User: The target is a peroxiredoxin from Balneolaceae: MSMNKGDRAPEFQLTDTNGDKVTLKEIQAQGQGDTILLFFPLAFSGVCTKEMCTVRDNMKLYNAFKATITAISVDSFFTLKEFKKANNINFTLLSDFNREASKTYGVLYEDYFGMKGVSKRSAFIISPEGKIKYAEVLEDSGQQPDFKAIQNILSGK
The starting design is an 86-residue minibinder: GKMEEKLKELYKKAAKEAGKDADPLMEFFEAVYKYLEELSKDPKKQIELLEFTVELIKNVKSKWPEEMKEDMIFNFEYMIENLKKR
What is the site like?

Reply: Target loops present hydrophobic L42, F44, F97, Y112, F113 and M115 alongside polar S45, S76 and R99. Helical stretches add G46, T49, T79, E82 and N87. All structures and outcomes here are model predictions, untested by experiment.

User: The starting design has no reliable placement, so its contacts are unknown. Should I expect P65I/R86Y, both in binder loops, to change binding?

Reply: Yes, for the worse, by prediction. The variant cannot be placed reliably either, so no contact explains the drop. The start remains the working design.

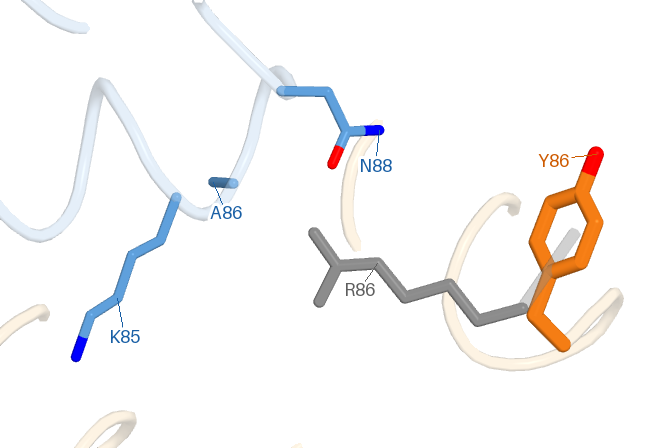
R86Y with target K85, A86 and N88; close-ups show the old side chain in gray, the new in orange and target residues in blue. In every panel, a dashed line is a polar contact in that particular model; only those that persist from model to model count as bonds in the text.

User: Tell me if D71E/N82S, in helix 4, compromises binding.

Reply: Yes, predicted binding is compromised. One side chain lengthens and the other shrinks, but without a dependable pose the cause is unclear.

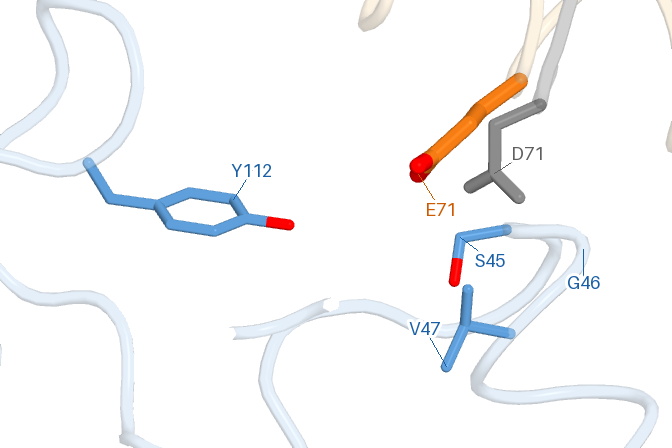
D71E with target S45, G46, V47 and Y112.

User: Would you expect F29P/Y78L, in helices 2 and 4, to help the binder engage?

Reply: No, it should hinder engagement. Placement stays uncertain, though proline may disrupt helix 2. The working design is unchanged.

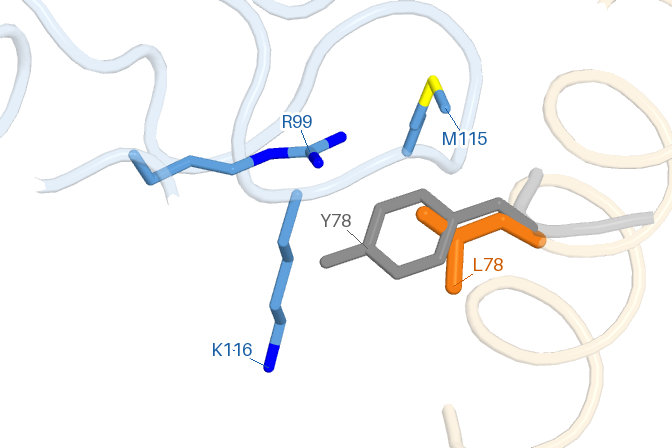
Y78L with target R99, M115 and K116, the old binder overlaid on the new pose.

User: Say whether M68F/F74Y, both in helix 4, raises binding.

Reply: It does in the predictions, and a defined pose appears. Binder F68 nestles against target F44, Y112, F113 and M115, while binder Y74 rests on target G46. A phenyl ring plausibly suits that aromatic cluster, though the trial cannot divide the credit. This becomes the working design.

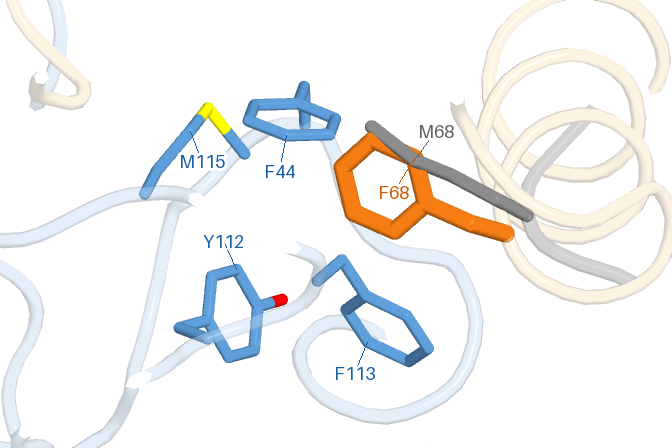
M68F with target F44, Y112, F113 and M115.

User: Binder Y33 in helix 2 now lies against target T79 and E82, and binder P65 against target F113. Should Y33M/P65L be avoided?

Reply: Yes, predicted binding drops sharply, and the pose becomes unreliable. Losing either the broad ring or proline's restraint on the loop could be responsible.

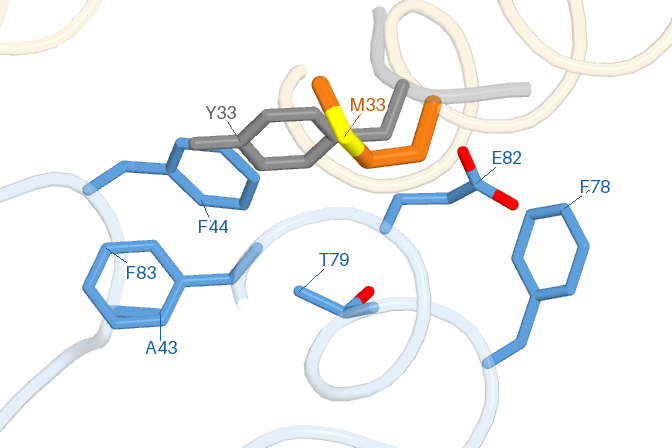
Y33M with target F44, T79 and E82.

User: In helix 2, E30 hydrogen-bonds to target S76, and E37 presses against target E82. Binder loop residue S40 has no steady contact, and binder Y78 touches target T49. Should I expect E30D/E37V/S40E/Y78R to leave binding intact, or change it?

Reply: Expect a change for the better. Binder D30 hydrogen-bonds to target S76 and T79, and binder R78 to target N87. Binder V37 grazes target F78 and E82, while E40 finds no lasting partner. Added hydrogen bonding and relief of repulsion between glutamates may both contribute. All four mutations join the working design.

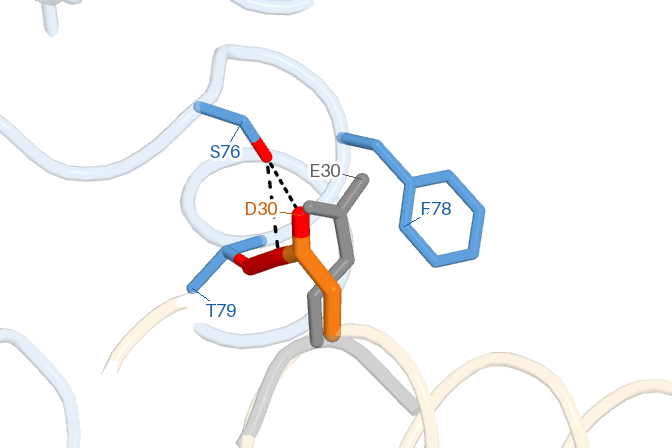
E30D with target S76, F78 and T79.

User: Binder loop residue A18 pairs backbones with target M115, F29 touches target F44, and F68 meets the aromatic cluster. N75 in helix 4 hydrogen-bonds to target F44, S45 and T49. Tell me if A18P/F29L/F68V/N75Y compromises binding.

Reply: Yes, predicted binding is severely compromised, with no trustworthy pose. Proline removes a backbone donor, two rings disappear, and tyrosine may crowd a polar spot. Any of these could matter.

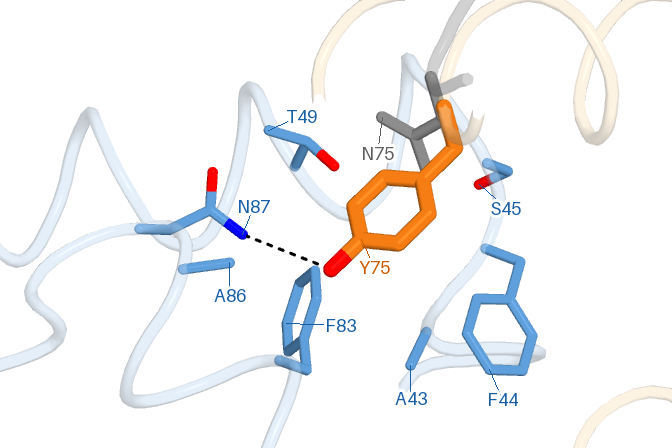
N75Y with target F44, S45 and T49.

User: A22 in helix 2 touches target M115 and pairs backbones with target K116. M72 in helix 4 brushes target F44. Would you expect A22I/M72Q to help?

Reply: No, it should greatly hinder engagement. The binder loses its defined placement. Branched isoleucine may obstruct the backbone pairing, and glutamine may be too polar beside target F44.

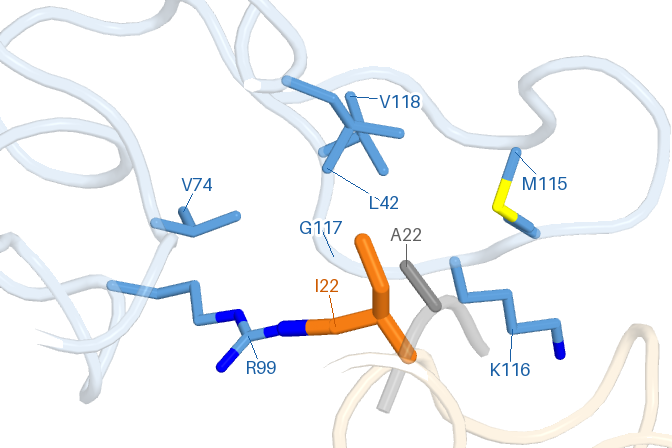
A22I with target L42, M115 and K116.

User: Binder Y33 touches target F44 and E82. Binder loop residue W64 lies on target F113 and M115, hydrogen-bonding to the former's backbone. In helix 4, E67 grazes target F113, and D71 hydrogen-bonds to target S45, G46 and V47. Say whether Y33W/W64F/E67N/D71Q raises binding.

Reply: It doesn't; modelled binding falls steeply, and no reliable pose remains. Phenylalanine lacks tryptophan's hydrogen-bond donor, and glutamine may suit the target's backbone amides less than aspartate does, but neither effect is isolated.

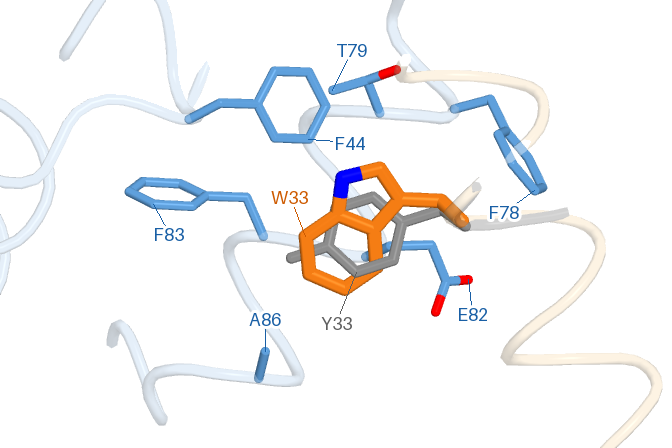
Y33W with target F44, T79 and E82.

User: Binder A31 in helix 2 and K41 in a loop make no steady target contact. Should A31Q/K41N be avoided?

Reply: No, it greatly boosts predicted binding, and both enter the working design. Neither new residue holds onto the target. Elsewhere, binder L25 gains packing with target F44, Y33 trades target F44 for T79, and V37 settles against target E82, while binder D71 and N75 lose some packing. The effect may be indirect; these shifts don't explain its size.

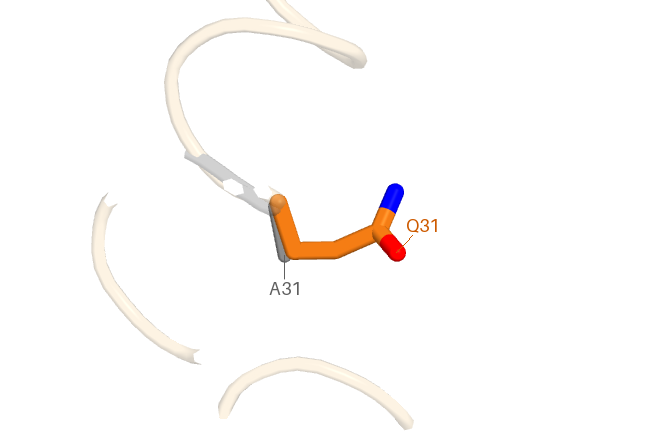
A31Q, with no target residue near enough to draw.

User: Binder A22 pairs with target K116, F68 fills the aromatic cluster, Y74 touches target G46 and K50, and R78 bonds to target N87. Should I expect A22P/F68M/Y74F/R78Y to change binding?

Reply: Yes, expect it to be much worse. The pose is no longer dependable. Three mutations undo changes from favorable trials, and proline probably disturbs the backbone pairing.

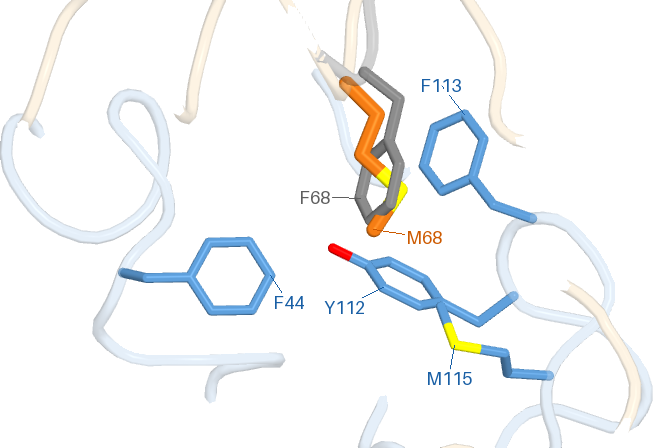
F68M with target F44, Y112, F113 and M115, the variant overlaid on the earlier pose.

User: L25 in helix 2 touches target F44 and M115, and binder Y33 touches target T79 and E82. Tell me if L25M/Y33F compromises binding.

Reply: Yes, heavily, according to the predictions. Binder M25 only skims target M115, and F33 meets target F44 and E82 but not T79. Binder F68 also loses target F44. Even these conservative swaps seem to unsettle the packing around that ring, though either could be the cause.

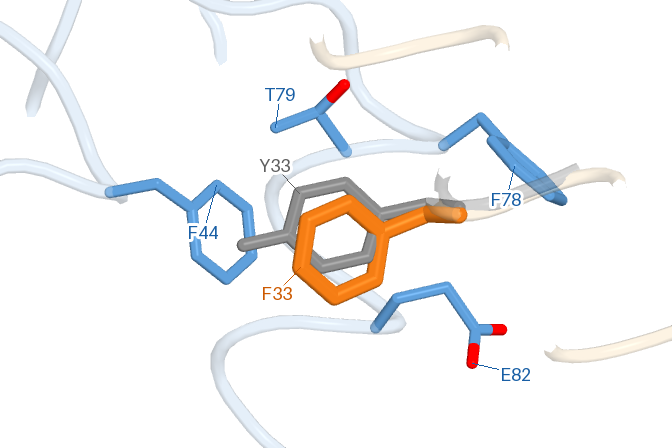
Y33F with target F44, F78, T79 and E82.

User: Binder loop residue G19 pairs backbones with target G114, and D23 in helix 2 forms a salt bridge with target R99. Binder F68 spans the aromatic cluster, and M72 touches target F44. Would you expect G19Y/D23W/F68M/M72F to help?

Reply: No, it should hinder engagement severely. Binder Y19 rests on target G114, W23 on target F97 and F72 on target L42, while M68 keeps only target M115. The new packing apparently cannot replace the salt bridge, backbone bonds and aromatic contacts.

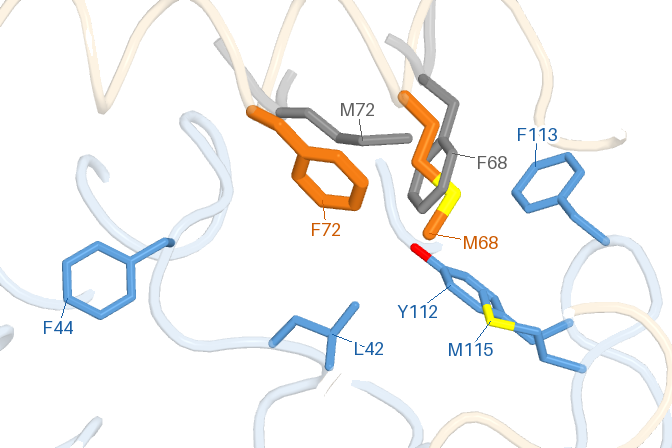
F68M/M72F with target L42, F44, Y112, F113 and M115.

User: Binder loop residue D21 leans on target K116, and M72 on target F44. Say whether D21R/M72I raises binding.

Reply: It doesn't; it lowers predicted binding. Binder R21 just brushes target M115 and K116, and I72 scarcely reaches target F44. Arginine may be unwelcome beside a lysine, and isoleucine lacks methionine's reach.

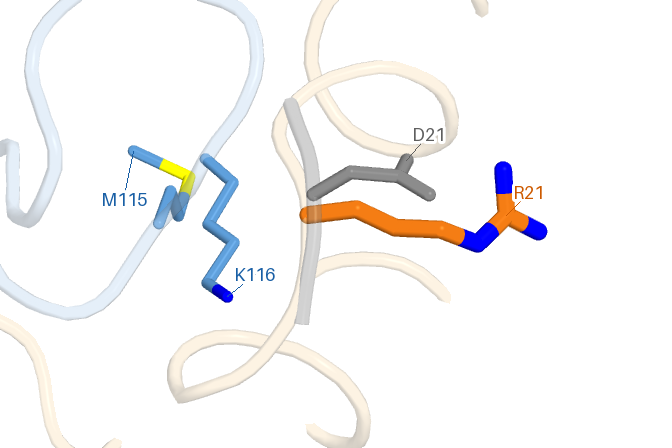
D21R with target M115 and K116.

User: Binder D21 touches target K116, F29 touches target F44, D71 bonds to target S45 through V47, and Y74 lies on target G46 and K50. Should D21N/F29R/D71V/Y74E be avoided?

Reply: Yes, computed binding plunges, leaving no credible placement. Valine's side chain cannot hydrogen-bond, and arginine would put charge against a hydrophobic ring, so both are plausible causes.

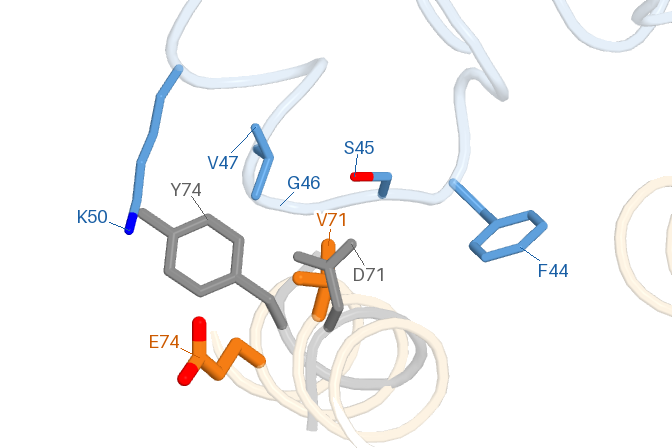
D71V/Y74E with target S45, G46, V47 and K50, the variant overlaid on the earlier pose.

User: Binder N75 hydrogen-bonds to target T49 and the backbone of target F44, while D21 touches target K116. Should I expect D21Y/N75I to leave binding intact, or change it?

Reply: Expect a change for the worse. Binder Y21 still touches target K116, and I75 fits against target F44, S45, G46 and T49. The hydrogen bonds at position 75 vanish, as does the one from binder R78 to target N87, and packing probably fails to compensate.

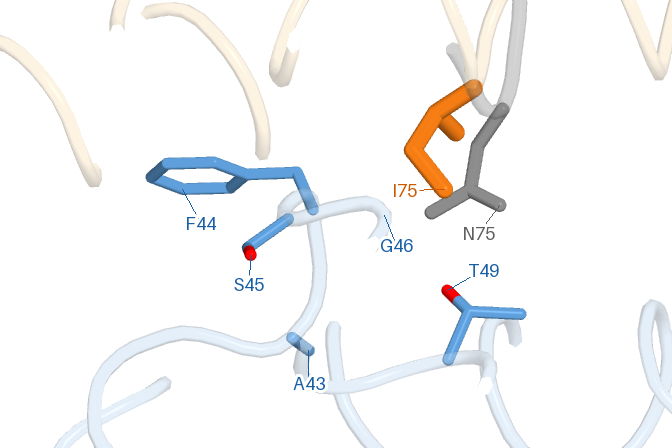
N75I with target F44, S45, G46 and T49.

User: Which design comes out best, and what does this target want?

Reply: The best carries E30D/A31Q/E37V/S40E/K41N/M68F/F74Y/Y78R, with a confidently modelled interface and far better predicted binding than the start: GKMEEKLKELYKKAAKEAGKDADPLMEFFDQVYKYLVELENDPKKQIELLEFTVELIKNVKSKWPEEFKEDMIYNFERMIENLKKR

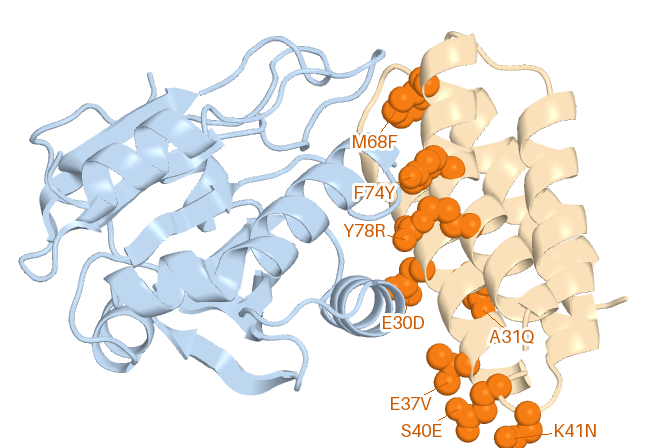
The final complex, with the target pale blue, the binder pale orange and side chains that differ from the start as orange spheres.

Reply: Every trial combines mutations, so preferences at single positions are inferences. The predictions favor hydrophobic cover for target F44, Y112, F113 and M115, supplied by aromatic F68, W64 and F29 on the binder, with L25 and M72 alongside. They also favor small binder residues, G19 and A22, where the backbone pairs with target G114 and K116.

Around that core, they favor matched polar groups on the binder: D71 for target S45 through V47, N75 for target T49, D30 for target S76 and T79, D23 for target R99, and R78 for target N87. Tyrosines suit binder positions 33 and 74, and A31Q/K41N is favored for reasons the contacts leave open.

They argue against an acid facing target E82, new prolines in helix 2, extra bulk at the backbone pairing, and trading hydrogen bonds or the salt bridge for hydrophobic contact alone.